Tuning a minibinder against a MarR family regulator

The target was a MarR family winged helix-turn-helix transcriptional regulator from Paenarthrobacter.

Target sequence: MPDAIKSNLQAEINGRLTTLVNRANSLIIESVNEALQDFELTPTQYASLAMLGCNQGISSAKLARLVNVTPQSMGTIVSKFEERALVTRQPAEIHSRVMTLTLTKQGFKLMQAADDAVRIIERRITGSFSQAEIELFKALLRRIGDTETV

Starting minibinder: MDLRELKRKLRRRLRDFFGDEVDDEYIEDHVWNHARYFREYVSNGGDDDPEAAADAEARSLRDMMSGDDDDEELSDFIERIRDDFLDALRDAQ

Co-folded model of the target and the binder:
């Protein structure tokens, strides 16, 4: 009977949302890492380039908040982007002490190519879902994200 | 000093330094980032030296701003933020 009790508890834990989301996230991150390998980008670096592409000329503080990383991690990411000529820094027009970030032409091209690869992963992950299921799943995930305080 | 008071001090220092030239969103982005880092320090059980953590935060803040090495106003501002952050980290241990 102890083995049957252990099997029931394992089944319960394996069925919890926290377990399922962790497993799904690990698979997604692994897949995205593989897709990004040819671009020499981590998933967080890709997210940073993509977000900057949508929000040209924003501060590093804003970018860190948008991609949900620490200021120290963002500093490292931006330094690596500068070394690769993907991003430039410049003072803001509104205040000379505010530093803003802009994608270079090379950075924009790399971001687009990386985004195309990531979209293939997105399609694979959702390939067995109906469109209605995809929209419901996205809505539920957004609700979870909205209930947490920062 | 707790996280709530730290955030209030950071807002005041940022507003005093930048005045009306930056919008509230820029100030809140910095406040959010510092609060995030503080929570991660506490969540990790304060494994890092609090002075090292405060120095790292000061370097990050300076990296996000434009100014020469001899910009005394910027340096004084960064040091005050560092000191507030250090006080909060030490109280959290």

All structures and all changes in binding described here were predicted by computation, and none was checked by experiment.

The first step put aspartate in place of Glu25 and phenylalanine in place of Tyr26, in the binder's second helix. Predicted binding was weaker. Glu25 had formed a salt bridge with the target's Lys62, which the shorter aspartate only grazed. Tyr26 had rested against the target's Ser59 and Val98, and without its hydroxyl the ring kept only Val98. Either loss could have mattered, and the starting sequence remained the working design.

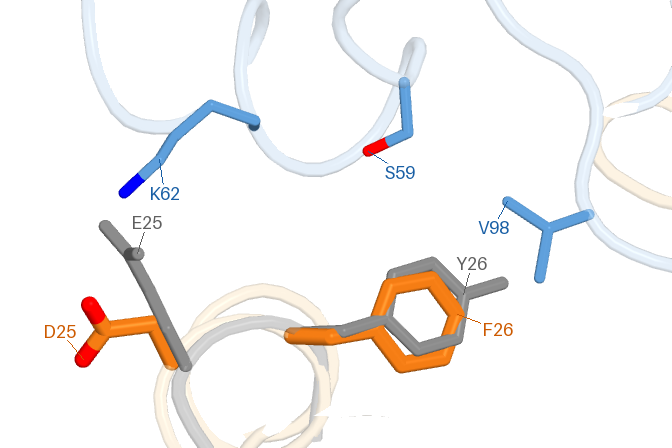
Phenylalanine in place of Tyr26 and aspartate in place of Glu25, with old side chains in gray, new ones in orange and the target's Ser59, Lys62 and Val98 in blue. In every panel, a dashed line is a polar contact in that particular model; the text goes by what most predictions agree on, which may be fewer bonds.

The next step tried methionine in place of Asn33, in the second helix, and tyrosine in place of Glu57, in the third. The design ranked about the same. Asn33 had hydrogen-bonded to the backbone of the target's Ala61, whereas methionine simply lay against Ala61 and Pro71. Position 57 likewise traded a hydrogen bond with the target's Gln72 for contact with Pro71. The added nonpolar contact may have offset the lost hydrogen bonds. Neither mutation was kept.

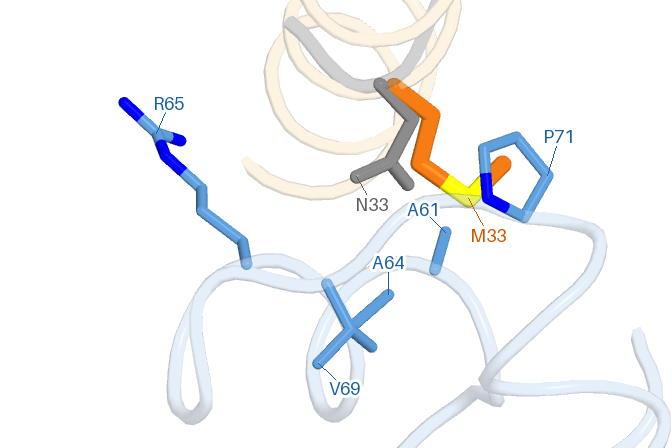
Methionine in place of Asn33, shown with the target's Ala61, Arg65 and Pro71.

Then came isoleucine in place of Met65 and alanine in place of Ser66, in the loop after the binder's third helix. Computed binding went up. Met65 had hardly reached the target, but isoleucine settled against its Arg97. Alanine gave up the serine's contacts with the target's Pro91 and Ser96, kept the backbone pairing with Arg97, and added further hydrogen bonding to Arg97 and contact with Met99. The binder's Phe18 also gained a hydrogen bond from its backbone to the target's His95. The pair seemed to seat the binder more snugly around Arg97, and both mutations entered the working design.

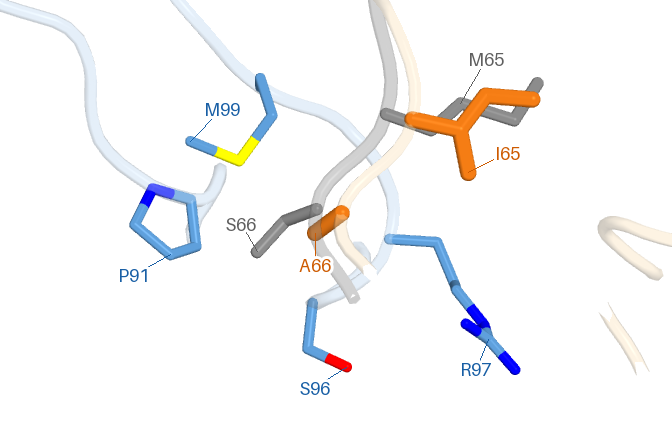
Alanine in place of Ser66 and isoleucine in place of Met65, with the target's Pro91, Ser96, Arg97 and Met99.

Glutamate in place of Phe18, in the first helix, was paired with tyrosine in place of Ala56, in the third. This design ranked far worse. Phe18 had lain against the target's His95, Arg97 and Val98, while Ala56 had only brushed the target's Gln72. The mutant could not be placed on the target with confidence, so there were no new contacts to interpret. A charge replacing a well-packed ring might have been responsible, as might the extra bulk at position 56. Both were discarded.

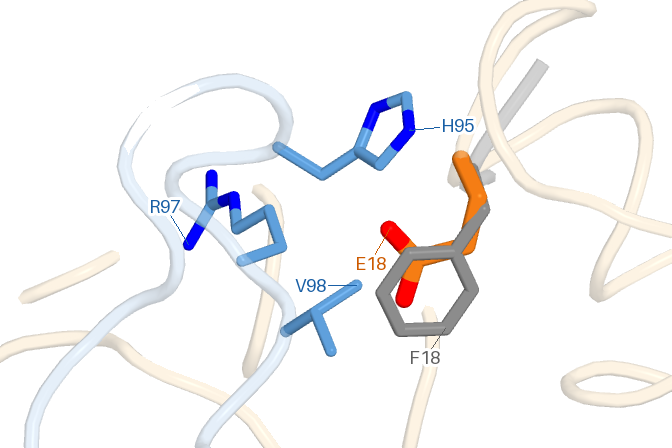
Glutamate in place of Phe18, with the target's His95, Arg97 and Val98.

Another step put tyrosine in place of Phe18 and lysine in place of Arg39, in the second helix. Predicted affinity decreased. Tyrosine made the same contacts as phenylalanine, with the target's His95, Arg97 and Val98, and neither residue at position 39 held on to the target. The contacts therefore did not explain the decline, and the working design stayed as it was.

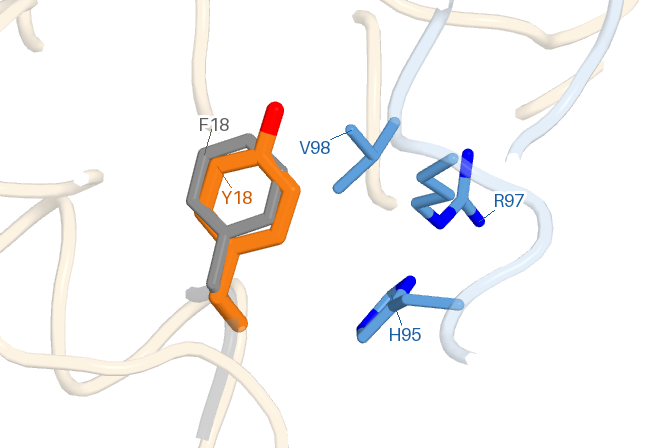
Tyrosine in place of Phe18, beside the target's His95, Arg97 and Val98.

Leucine in place of Phe18 came next, with leucine in place of Ala56. Predicted binding was essentially unchanged. Leu18 retained the backbone hydrogen bond to the target's His95 and the contact with Arg97, but no longer packed against His95 or Val98. Leu56 reached the target's Gln72 more fully than alanine had. A smaller hydrophobic residue thus looked tolerable at position 18, although a gain at 56 could have masked a loss. The pair was not adopted.

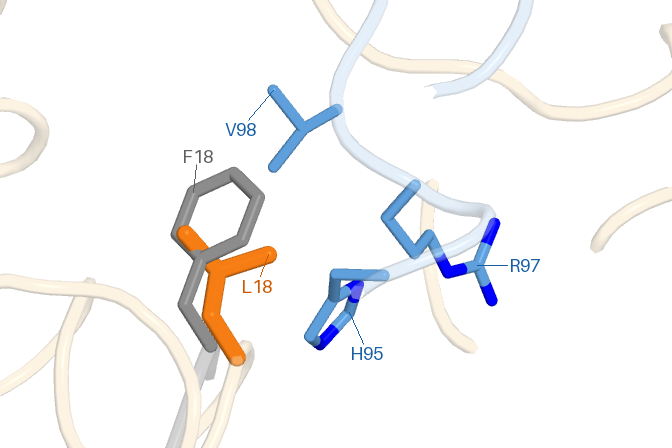
Leucine in place of Phe18, with the target's His95, Arg97 and Val98.

Leucine in place of Phe18 was then combined with isoleucine in place of Met64, in the third helix. Computed binding went down sharply. Leu18 behaved as before. Met64 had spanned the target's Ser60, Ala61 and Pro71, and isoleucine lost Ala61. Since Leu18 had been tolerated in the previous step, suspicion fell on position 64, though that mutation was never tested alone. Methionine is long and flexible, while isoleucine branches next to the backbone and probably fitted this surface less well. The working design kept Phe18 and Met64.

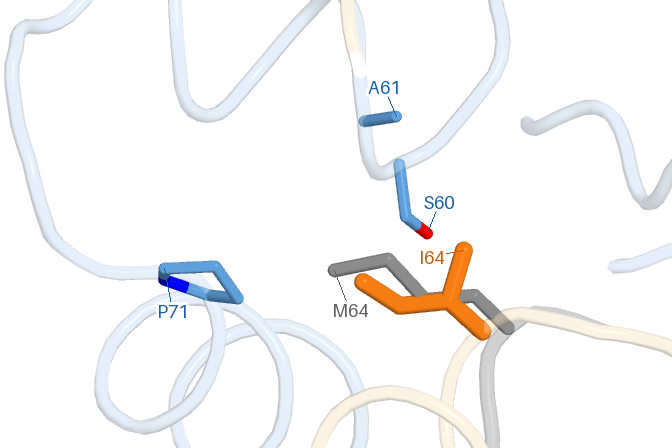
Isoleucine in place of Met64, facing the target's Ser60, Ala61 and Pro71.

The following step introduced serine in place of Glu40, in the second helix, and asparagine in place of Ser60, in the third. It was predicted to weaken binding. Glu40 had made only a marginal contact with the target's Thr70, and serine made none that lasted. Asparagine touched the target's Pro71 and Gln72 just as Ser60 had. The larger amide may have crowded that spot, but the contacts offered little explanation. Neither mutation was carried forward.

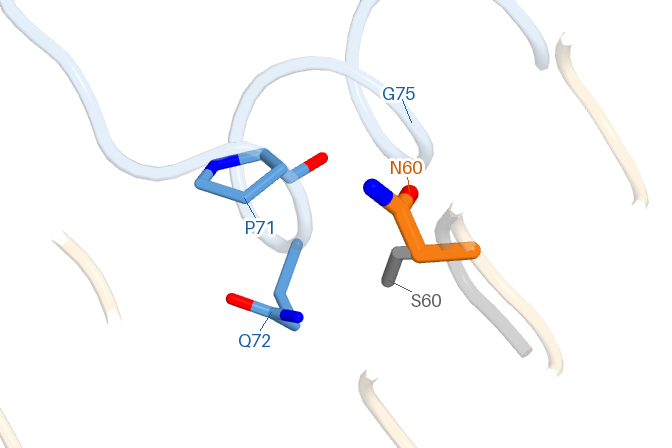
Asparagine in place of Ser60, with the target's Pro71, Gln72 and Gly75.

Next were phenylalanine in place of Ile65, in the loop, and phenylalanine in place of Leu74, in the fourth helix. The result ranked worse. Both rings lay against the target's Arg97, which Ile65 had already contacted and Leu74 had only skimmed. However, the binder's Glu73 lost its salt bridge to Arg97, and its Phe18 and Val22 lost their hydrogen bond and packing, respectively, with the target's His95. The added bulk apparently disturbed the arrangement around this target loop, and the pair was dropped.

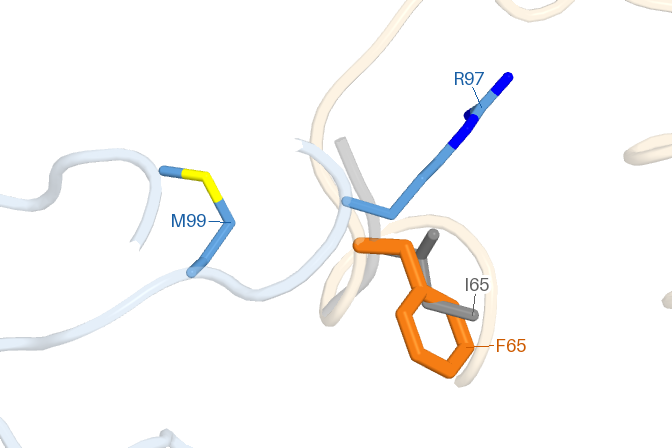
Phenylalanine in place of Ile65, near the target's Arg97 and Met99.

Alanine in place of Leu10, in the first helix, was tried with alanine in place of Tyr37, in the second. Predicted affinity increased. Position 10 had no lasting contact with the target in either form. Tyr37 had leaned on the target's Gln72, whereas alanine sat against Pro71. The binder's Arg36 shifted from the target's Asn68 to Thr70, and its Glu40 also came to rest on Thr70, while its Phe18 lost packing against His95. Removing the large ring may have let the second helix settle closer, though an indirect effect of position 10 could not be excluded. Both alanines joined the working design.

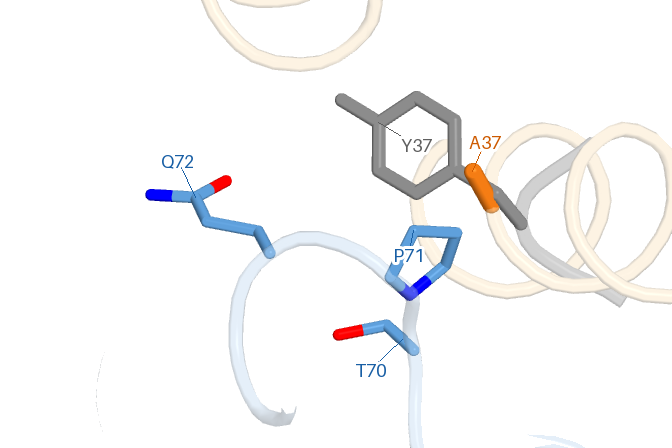
Alanine in place of Tyr37, with the target's Thr70, Pro71 and Gln72.

The next mutations were alanine in place of Ser60 and alanine in place of Leu86, in the fourth helix. Computed binding held about level. Ala60 kept the serine's contacts with the target's Pro71 and Gln72, and position 86 had no steady contact before or after. Elsewhere, the binder's Asn33 gained a hydrogen bond to the backbone of the target's Arg65 and its Met64 reached the target's Met74, but its Ala37 slipped off Pro71. These shifts brought no net benefit, and the working design was retained.

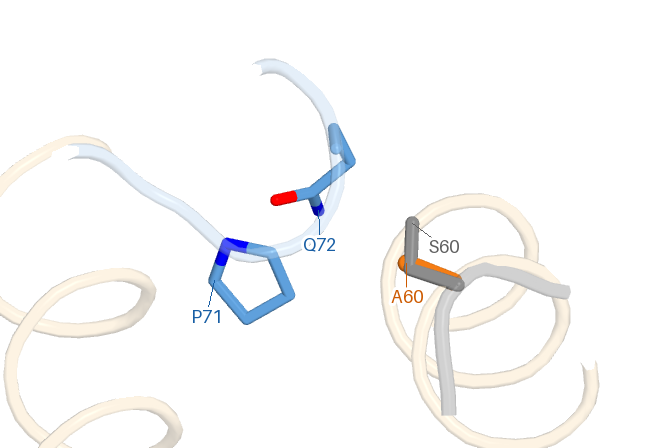
Alanine in place of Ser60, with the target's Pro71 and Gln72.

Alanine in place of Ser60 returned, now with glutamate in place of Arg4, in the first helix. Again the ranking was about the same. Position 4 made no lasting target contact with either charge, and Ala60 once more sat against the target's Pro71 and Gln72. Taken with the asparagine result, this suggested that small size mattered more at position 60 than the hydroxyl did. Neither mutation was kept.

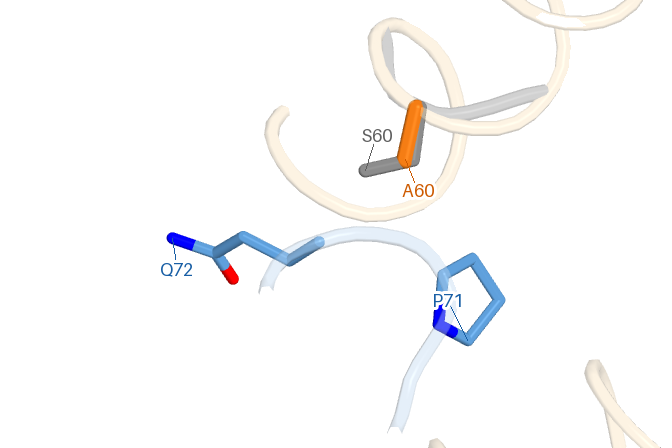
Alanine in place of Ser60, again shown beside the target's Pro71 and Gln72.

A further step placed phenylalanine in place of Glu25 and glutamate in place of Tyr26. Predicted binding was much weaker. Phe25 lost the salt bridge to the target's Lys62 and found no stable partner. Glu26 hydrogen-bonded to the target's Ser59 and still touched Val98, but offered no ring to cover that surface. Contacts elsewhere were reshuffled, with the binder's Ala66 leaving the target's Met99. As in the first step, losing the salt bridge and the tyrosine together went with a decline, and their shares could not be separated. The original pair stayed.

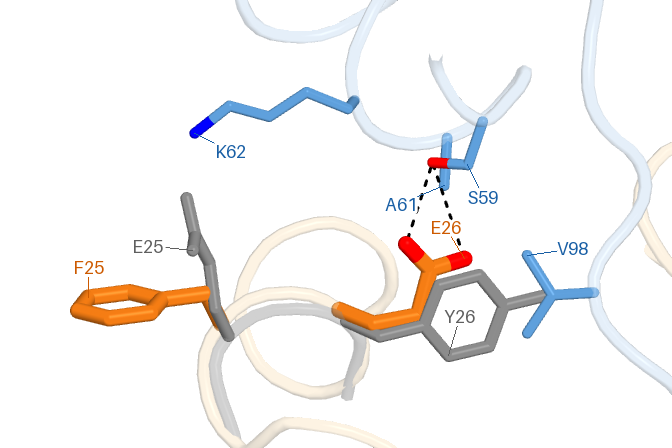
Glutamate in place of Tyr26 and phenylalanine in place of Glu25, with the target's Ser59, Ala61, Lys62 and Val98.

Lysine in place of Arg36, in the second helix, was then paired with tyrosine in place of Glu57. The combination was predicted to strengthen binding. Arg36 had been touching only the target's Thr70. The slimmer lysine lay along Val69 and Thr70 and hydrogen-bonded to Asn68, suggesting a better fit to that loop. Glu57 by now scarcely reached the target's Pro71, whereas tyrosine packed against it, as aromatic rings often do with proline. Tyr57 had earlier brought no net gain with a different partner and background, so the credit could not be assigned to either mutation. Both went into the working design.

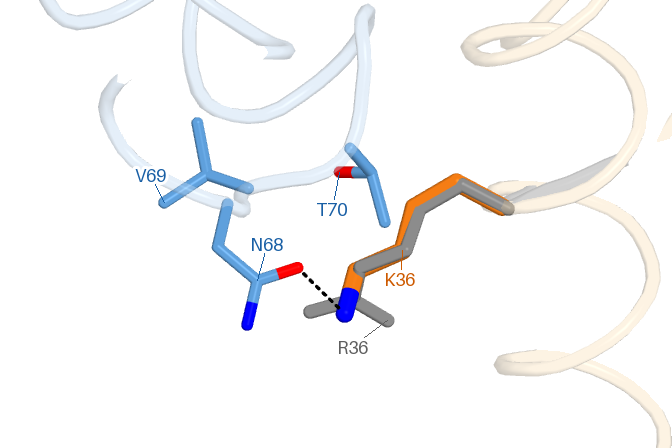
Lysine in place of Arg36, along the target's Asn68, Val69 and Thr70.

Glutamate in place of Trp32, in the second helix, came with tyrosine in place of Gly67, in the loop after the third. Computed binding went down. Trp32 had covered the target's Arg65 and Asn68. Glutamate touched only Arg65 and formed no salt bridge, despite the opposite charges. Tyr67 made no steady contact where glycine had grazed the target's Arg97, and the binder's neighbouring Ala66 lost part of its hydrogen bonding to Arg97. Losing either the broad ring or the glycine's flexibility could have been the cause, and both mutations were set aside.

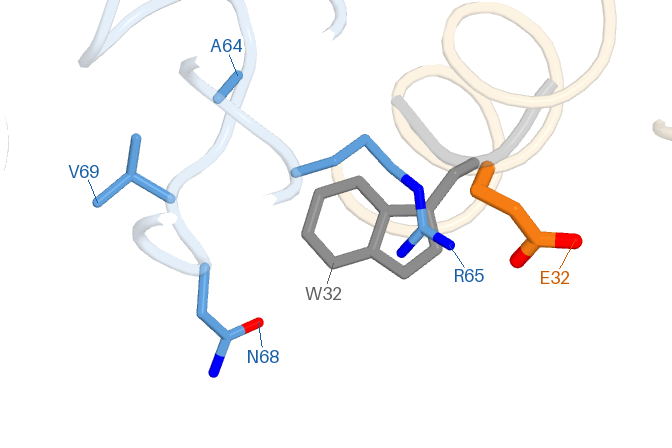
Glutamate in place of Trp32, with the target's Ala64, Arg65, Asn68 and Val69.

The best design overall therefore carried Ala10, Lys36, Ala37, Tyr57, Ile65 and Ala66. It ranked far better than the start, and its interface was predicted with confidence.

Final minibinder: MDLRELKRKARRRLRDFFGDEVDDEYIEDHVWNHAKAFREYVSNGGDDDPEAAADAYARSLRDMIAGDDDDEELSDFIERIRDDFLDALRDAQ

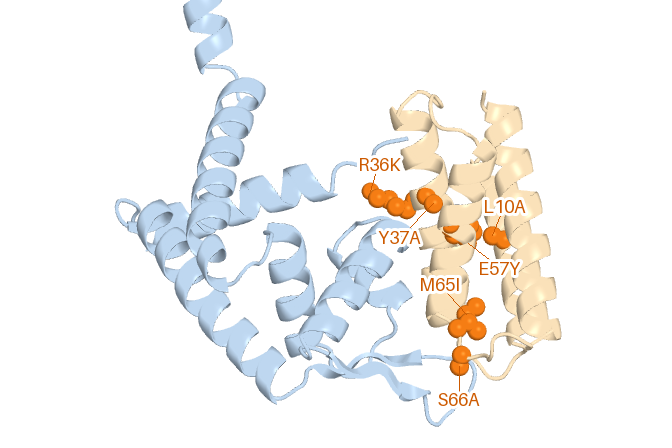
The whole final complex, with the target in pale blue, the binder in pale orange and the side chains that differ from the start as orange spheres.

Bearing in mind that mutations were always tested in pairs, the predictions favored a binder that held both the target's helical surface from Ser60 to Gln72 and its loop from His95 to Val98. On the helical side, they favored the binder's Glu25 and Asp29 opposite the target's Lys62 and Arg65, with aromatic Tyr26 and Trp32 alongside and Lys36 along the target's Asn68 to Thr70. Around the target's Pro71, they favored small residues at binder positions 37 and 60, a ring at 57 and a flexible methionine at 64.

At the target's His95 to Val98 loop, they favored phenylalanine or perhaps leucine at binder position 18, compact Ile65 and Ala66 against the target's Arg97, and the binder's Asp71 and Glu73 to pair with that arginine's charge. They disfavored designs that shortened or removed the acid at 25, put a charge where a ring had packed, introduced branching at 64, or crowded large side chains around Arg97.